Researcher: How does a nanobody grip a face of beta strands where hydrophobic side chains lie among charged ones? It has to cover the greasy parts without leaving a buried charge unpaired. The site is on the C2 domain of human synaptotagmin-15B.

Target: CLGRLWFSVEYEQEAERLLVGLIKAQHLQAPSETCSPLVKLYLLPDERRFLQSKTKRKTSNPQFDEHFIFQVSSKTITQRVLKFSVYHVDRQRKHQLLGQVLFPLKNETLVGDCRRVI

Starting nanobody: QVQLQESGGGLVQAGDSLRLSCTTSGSTSRILVIGWFRQAPGEEREFGASISRFGITHYADSVKGRFTISRDNAKNTVYLQMNSLKAEDTAVYYCAATEGIEGRRISSYAYWGQGTQVTVSS

Computed backbone of the complex, before any changes:
């Protein structure tokens, strides 16, 4: 009984760009208050750099509709893992982790909607 | 080199519907977002609607609920279905394309069509 995250992924071979569409999440649960989620996106093994969505205020079912681009070589893309870290932003603006999704970028079809349990 | 060609404009009466088309050609593999903008006489060009390669759409508040943007990748065409047209919708409508992720801001768009006139009479 966990939240769900919808996203789309596409790798552009010529431009060497990983395109990520962060669509929405559903049924997010914060411990003690109305959820105000945001998502940080990492391209592992790099754990220092990330891209961040806007915070969606006071919703357990955020509609993000945001795009992200990572520049990544075609020689190394299949060694990378796309990580979504979903946070609740509390009233003190601290980020409380709600869940994570790991999406390995192996030679699978990278087109279309993806749904993962948080 | 990306080329954009609008079509489907014309003269209609208030309450009518009209569908605009934007056909893209050339080196389009890097295009991420296609948008429609409009410019009324004496006004600044303003955002109307946009659609990304993933099908994510955004609309200006003034057209939300009345306009629908869609795409047909096989035809390299983006459509703007305009319903319940009002006199205030009279404008030259421009199709534009960007390789970037920001689809709501005019400054994000590098490629522009010539425009098609839409006139809504009362």
């Amino acid at each position: 009984c966990l939240g769900r995250l919808w996203f789309s992924v596409e790798y552009e071979q010529e431009a060497e760009r990983l395109l990520v569409g962060l669509i929405k999440a559903q049924h997010l649960q914060a411990p003690s208050e109305t959820c105000s989620p945001l998502v940080k996106l990492y391209l592992l093994p790099d754990e220092r750099r990330f891209l961040q969505s806007k915070t969606k205020r006071k919703t357990s079912n955020p509609q993000f509709d945001e795009h992200f681009i990572f520049q990544v070589s075609s020689k190394t893309i299949t060694q990378r893992v796309l990580k979504f870290s979903v946070y609740h932003v509390d009233r003190q603006r601290k980020h409380q982790l709600l869940g994570q999704v790991l999406f390995p970028l192996k030679n699978e079809t990278l087109v279309g909607d993806c749904r993962r349990v948080i | 080199q990306v080329q954009l060609q609008e079509s489907g404009g014309g003269l209609v009466q208030a309450g009518d519907s009209l569908r605009l088309s934007c056909t893209t050609s050339g080196s389009t593999s890097r295009i991420l977002v296609i948008g429609w903008f409009r410019q009324a006489p004496g006004e600044e060009r303003e955002f109307g609607a946009s659609i990304s390669r993933f099908g994510i759409t955004h609309y200006a508040d003034s057209v939300k609920g009345r306009f629908t943007i869609s795409r047909d990748n096989a035809k390299n065409t983006v459509y703007l279905q305009m319903n319940s047209l009002k006199a205030e919708d009279t404008a030259v409508y421009y199709c534009a394309a960007t390789e970037g992720i920001e689809g709501r801001r005019i400054s994000s768009y590098a490629y522009w069509g010539q425009g098609t006139q839409v006139t809504v009479s009362s």

Modeller: The structures and binding outcomes here are all computed predictions, not measurements. Numbering runs sequentially along each chain, not by an antibody scheme.

Researcher: The binder's Ile56, in CDR2, rests against target Asp65 and His67. Is I56F enhancing, neutral or detrimental?

Modeller: Strongly detrimental to predicted affinity, with no reliable bound arrangement. A phenyl ring may be too bulky for the space isoleucine occupies.

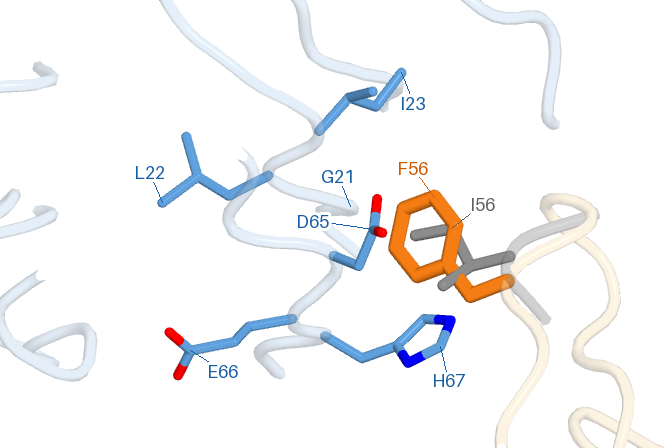
I56F near target Ile23, Asp65 and His67, with the old side chain gray, the new one orange and target residues blue. These views use one predicted model apiece and draw its polar contacts as dashes; only those that persist from model to model count as bonds in the text.

Researcher: In CDR1, Arg30 touches target Ala15 and makes a backbone hydrogen bond to Arg17, while binder Leu32 grazes target Leu19 and Ile69. What's the verdict on R30N/L32G?

Modeller: Unfavorable: much weaker predicted binding, and no dependable placement. Shortening both side chains could cost packing, and glycine could loosen the loop, but the two effects can't be separated.

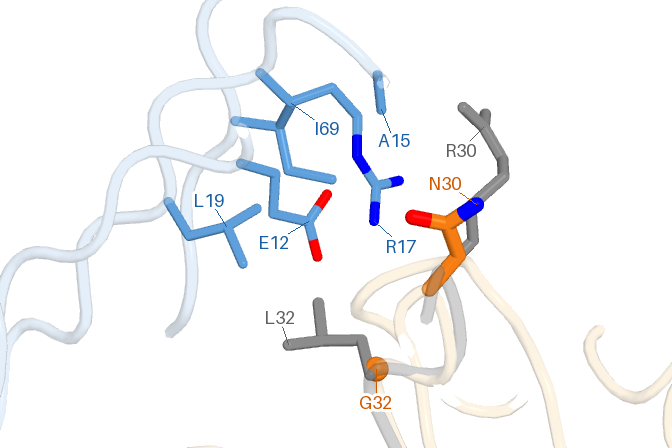
R30N/L32G laid onto the earlier pose, near target Ala15, Arg17, Leu19 and Ile69.

Researcher: What does I56T do, given that isoleucine's packing against target Asp65 and His67?

Modeller: It greatly weakens modelled binding and leaves the pose uncertain. Threonine keeps the branched shape but is shorter and more polar, so branching alone seems insufficient.

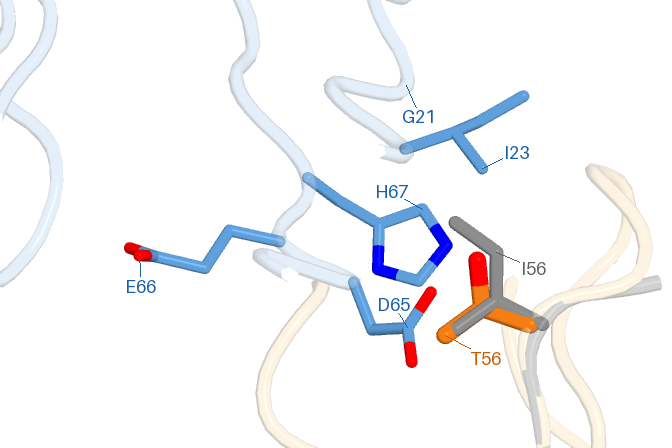
I56T laid onto the earlier pose, near target Asp65 and His67.

Researcher: Rate I56Y, at that same contact with target Asp65 and His67.

Modeller: Very harmful, the prediction says, with no convincing complex. Both rings and a small polar group fare poorly, which suggests a need for a medium-sized aliphatic side chain.

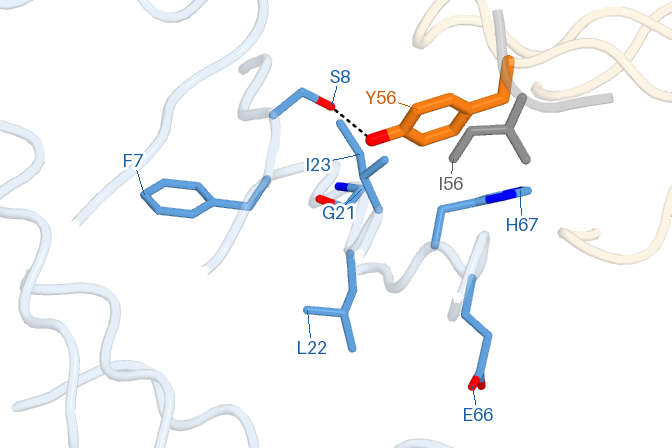
I56Y near target Gly21, Ile23 and His67.

Researcher: Arg53 in CDR2 forms salt bridges with target Glu10 and Glu12 and leans on Leu19. Does the R53M mutant lose affinity?

Modeller: Yes, a large loss is predicted, and its position becomes unclear. Methionine keeps a long flexible chain but cannot pair with carboxylates, so the missing charge is the likely cause.

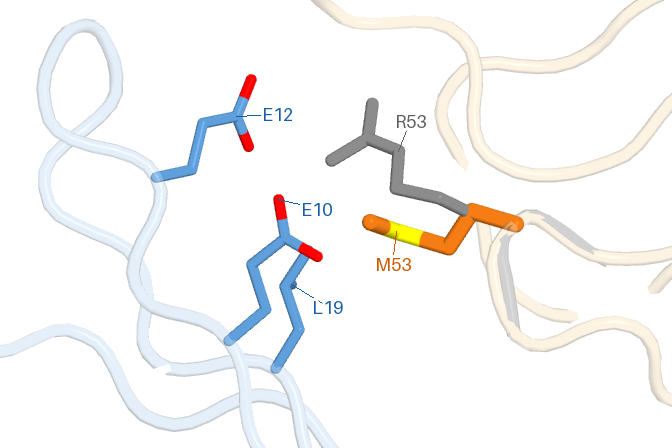
R53M beside target Glu10, Glu12 and Leu19.

Researcher: Gly55 in CDR2 has no lasting contact with the target. True or false: G55D makes a weaker binder.

Modeller: False, it is predicted to bind more strongly, and it replaces the starting design as the baseline. Asp55 makes no consistent contact either, so the contacts don't explain the gain. An effect on the shape of the turn is possible.

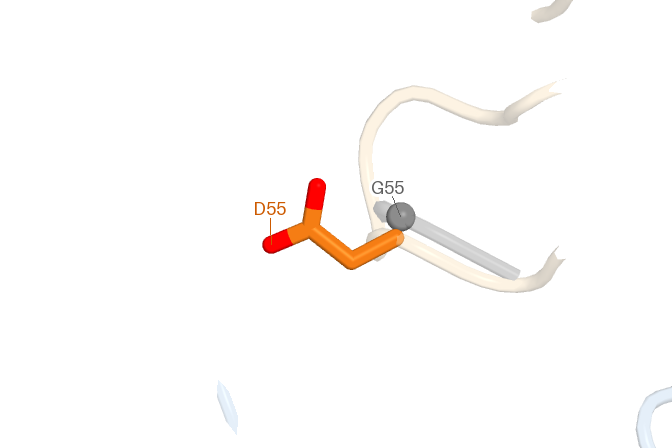
G55D, with no target residue close enough to draw.

Researcher: Ser52 in CDR2 sits against target His67 and hydrogen-bonds to it. How would you classify S52Y?

Modeller: Detrimental to computed affinity. Tyr52 still touches the histidine, but the hydrogen bond is gone. Binder Leu32 gains packing on target Leu19, apparently too little to compensate.

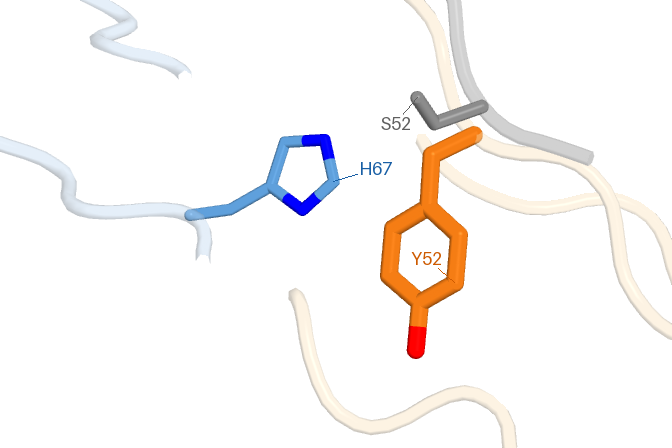
S52Y beside target His67.

Researcher: Neither Ile34 in CDR1 nor Ile106 in CDR3 consistently reaches the target. What's the verdict on I34M/I106P?

Modeller: Favorable: stronger predicted binding, so both swaps join G55D in the baseline. Neither new residue holds a target contact, and binder Phe54 loses its packing on target His67, so the contacts leave the gain unexplained. Methionine might repack the nanobody and proline might stiffen CDR3, but neither can be credited alone.

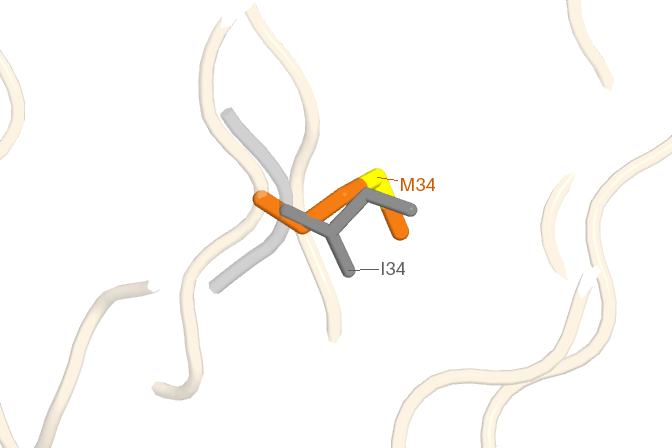
I34M, with no target residue close enough to draw.

Researcher: Phe54 in CDR2 covers target Ser8, Val9, Glu10, Leu19, Val20 and Gly21. Glu99 in CDR3 has a backbone hydrogen bond to target Arg17. What does F54T/E99Q do?

Modeller: It sharply weakens expected binding, and no trustworthy pose emerges. Threonine cannot span two strands as the ring does, while glutamine could in principle keep a backbone bond. That points toward F54T, though this pair doesn't isolate it.

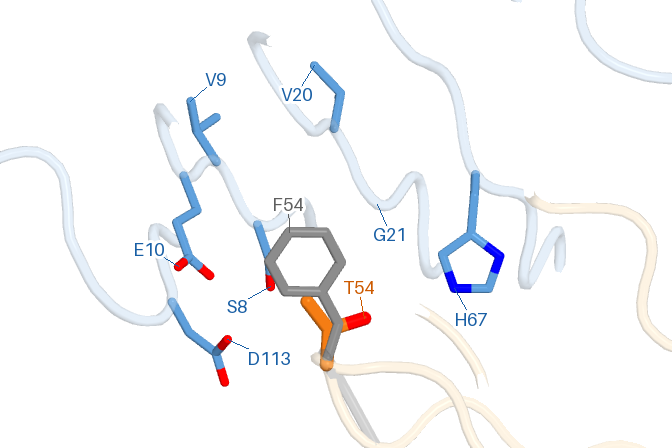
F54T laid onto the earlier pose, near target Ser8, Val9, Glu10, Val20 and Gly21.

Researcher: Ser29 in CDR1 only brushes target Glu12. Rate S29F.

Modeller: Most likely very harmful, as the modelled complex is no longer well defined. So slight a contact hardly explains that. Perhaps a large hydrophobic ring suits this acidic edge poorly, or distorts the loop.

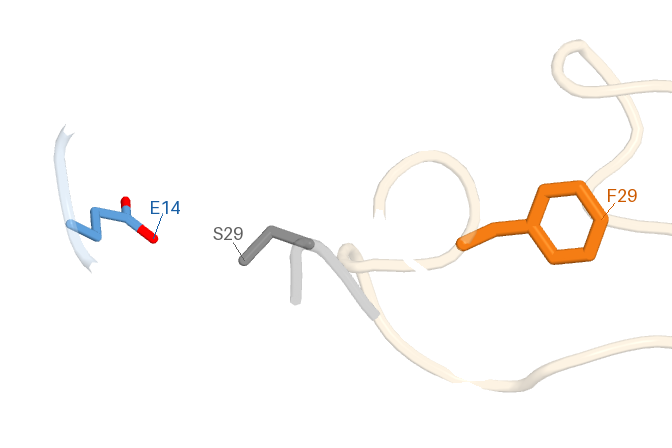
S29F laid onto the earlier pose, near target Glu14.

Researcher: S52D replaces the binder serine that hydrogen-bonds to target His67. Does this mutant lose affinity?

Modeller: Yes, predicted affinity falls steeply, with no clear docking. Aspartate can pair with histidine, but partly burying its charge may be costly. Taken with tyrosine, it suggests this spot prefers a small, neutral hydroxyl side chain.

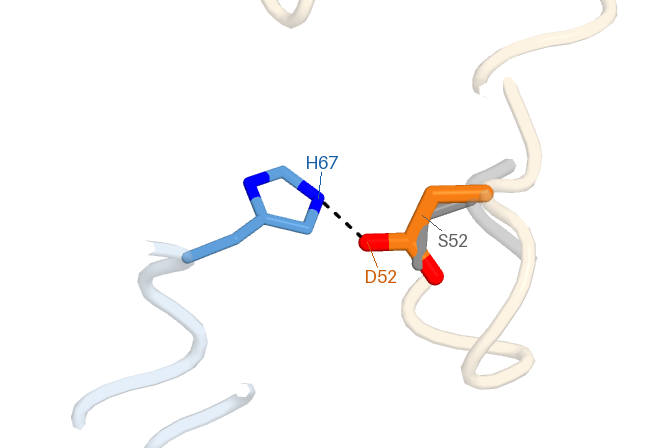
S52D beside target His67.

Researcher: The binder's Leu32 makes only glancing contact with target Leu19 and Ile69. True or false: L32F weakens binding.

Modeller: False, predicted binding becomes far stronger, and L32F enters the baseline. Phe32 packs against target Leu19 and His67. Binder Arg53, Ile56 and Ile101 gain packing on target Glu10, Ile23 and Phe68 respectively, while binder Arg30 leaves target Ala15. The larger ring probably fills a gap and helps the other loops settle.

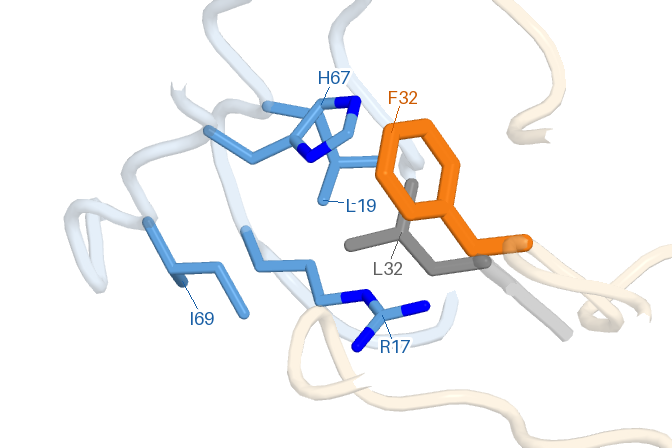
L32F among target Arg17, Leu19, His67 and Ile69.

Researcher: Binder Phe54 lies across the target strands carrying Val9 and Val20, and Gly100 in CDR3 just reaches target Arg17. Classify F54Y/G100R.

Modeller: Highly detrimental in the prediction, with no credible pose. Tyrosine may bury an unpaired hydroxyl, and the new arginine may crowd or repel target Arg17. Either or both could be responsible.

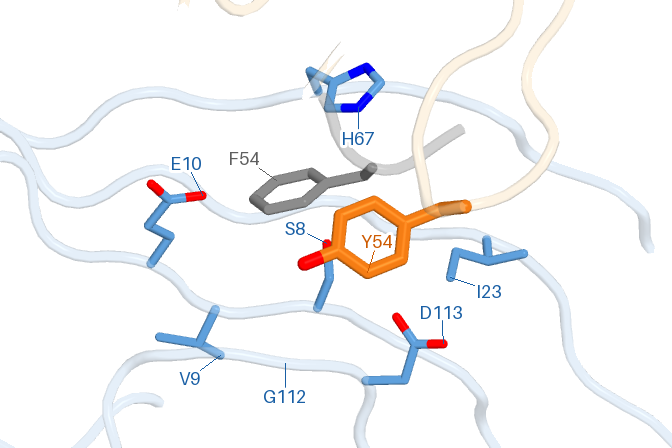
F54Y near target Ser8, Val9, Glu10 and Asp113.

Researcher: What's the verdict on F54D alone, replacing the ring that lies over those strands?

Modeller: Unfavorable: far weaker computed binding, and an unresolved placement. This swap does isolate the position. Aspartate gives up broad nonpolar coverage and brings a negative charge near target Glu10, and both probably hurt.

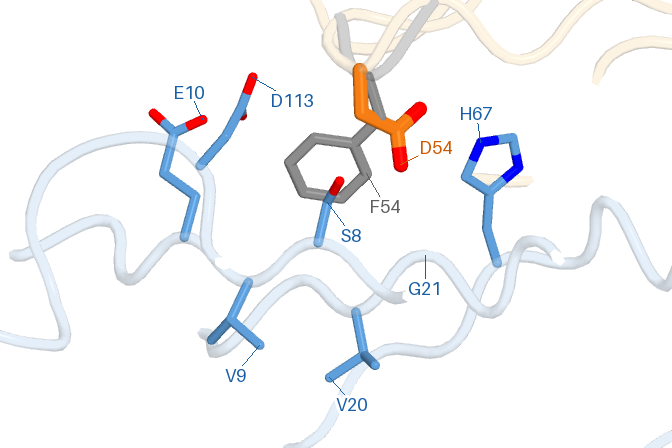
F54D laid onto the earlier pose, near target Ser8, Glu10, Val20 and Gly21.

Researcher: His58 in CDR2 lies against target Asp65 and hydrogen-bonds to its backbone. What does H58N do?

Modeller: It weakens predicted binding. Asn58 scarcely reaches that aspartate, and binder Arg53 loses its packing on target Glu10. Asparagine can donate a hydrogen bond but seems too short to make this one.

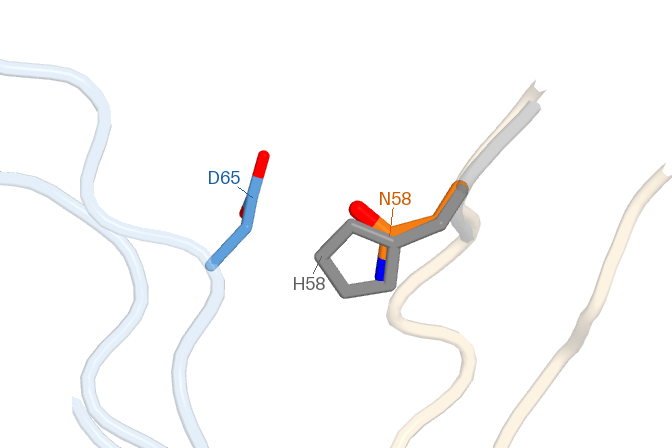
H58N beside target Asp65.

Researcher: Binder Phe32 presses on target Leu19 and His67, whereas Arg105 in CDR3 has no regular partner on the target. Rate F32L/R105L.

Modeller: Very harmful, by prediction. Leu32 again only skims target Leu19 and Ile69. Binder Arg53, Phe54 and Ile101 lose packing on target Glu10, Val9 and Phe68 respectively, though Phe54 regains target His67. This undoes much of what L32F brings, so losing the ring is the likely cause, but R105L may contribute.

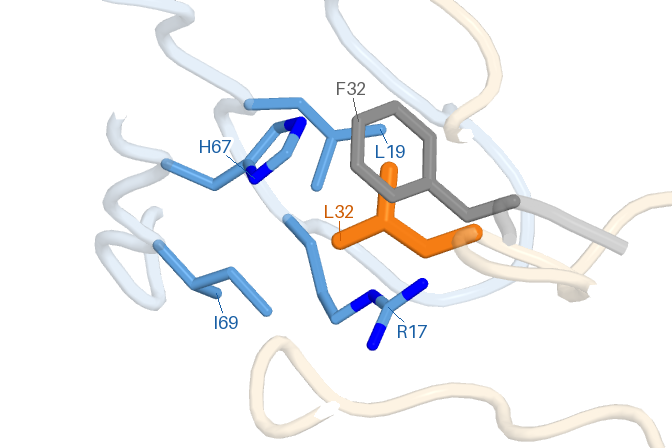
F32L among target Arg17, Leu19, His67 and Ile69.

Researcher: F32V/G100N changes that same ring on target Leu19 and His67, plus the glycine grazing target Arg17. Is affinity lost?

Modeller: Yes, a great deal in the model. Val32 touches target Leu19 but not His67, and Asn100 holds no contact. Binder Ile56 loses target Gly21 and Ile23, while binder Arg53 and Phe54 pick up target Leu19 and His67 respectively. Valine looks too small to replace the ring, although giving up glycine may also strain CDR3.

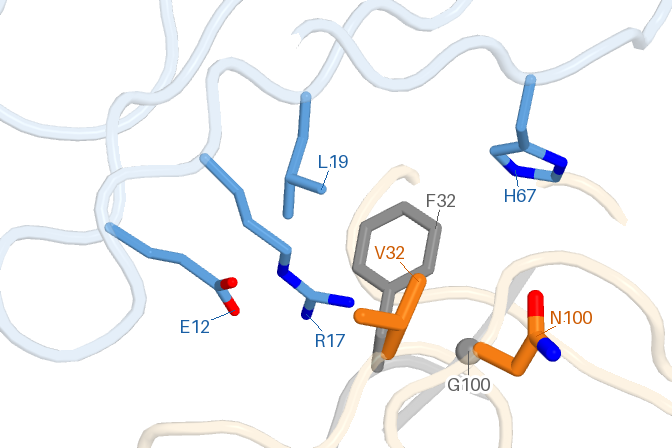
F32V/G100N near target Glu12, Arg17, Leu19 and His67.

Researcher: In the current baseline, binder Ile56 contacts target Gly21, Ile23, Asp65 and His67. True or false: I56T weakens binding in this setting.

Modeller: True, it is predicted to be much weaker, again without a reliable pose. The improvements elsewhere don't appear to relieve the need for isoleucine's hydrocarbon surface.

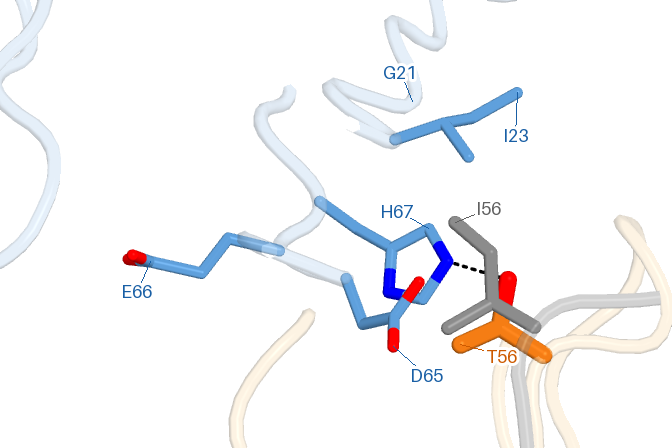
I56T near target Gly21, Ile23, Asp65 and His67.

Researcher: Which design comes out best overall?

Modeller: The one carrying L32F/I34M/G55D/I106P. It is predicted to bind far better than the start, with a confidently modelled interface.

Final nanobody: QVQLQESGGGLVQAGDSLRLSCTTSGSTSRIFVMGWFRQAPGEEREFGASISRFDITHYADSVKGRFTISRDNAKNTVYLQMNSLKAEDTAVYYCAATEGIEGRRPSSYAYWGQGTQVTVSS

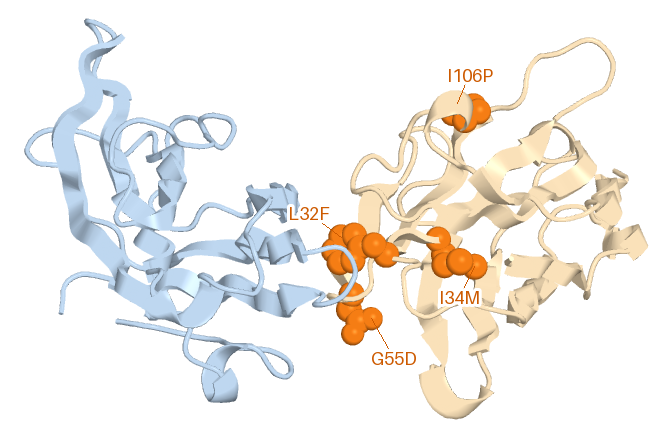
The final complex, with the target pale blue, the binder pale orange and the side chains that differ from the start as orange spheres.

Researcher: What does this target want from a binder?

Modeller: The predictions favor hydrophobic cover over the strands. That means phenylalanine at binder position 32 against target Leu19 and His67, another at 54 across the neighboring strands, and isoleucine at 56 beside target Ile23 and His67. Around these, they favor well-placed polar groups: binder Arg53 for target Glu10 and Glu12, a small Ser52 for target His67, and His58 for the backbone of target Asp65.

In CDR3, Glu99 makes a backbone bond to target Arg17 and Ile101 covers target His67, Phe68 and Ile69, though neither is tested alone. Binder Asp55 and the Met34/Pro106 pair are favored without lasting target contacts.

The predictions argue against shrinking the ring at binder position 32, putting aspartate at 52 or 54, removing the charge at 53 or shortening 58. They also disfavor threonine at 56 and the rings tried at 29, 52 and 56. Extra bulk appears to help only where there is a gap to fill.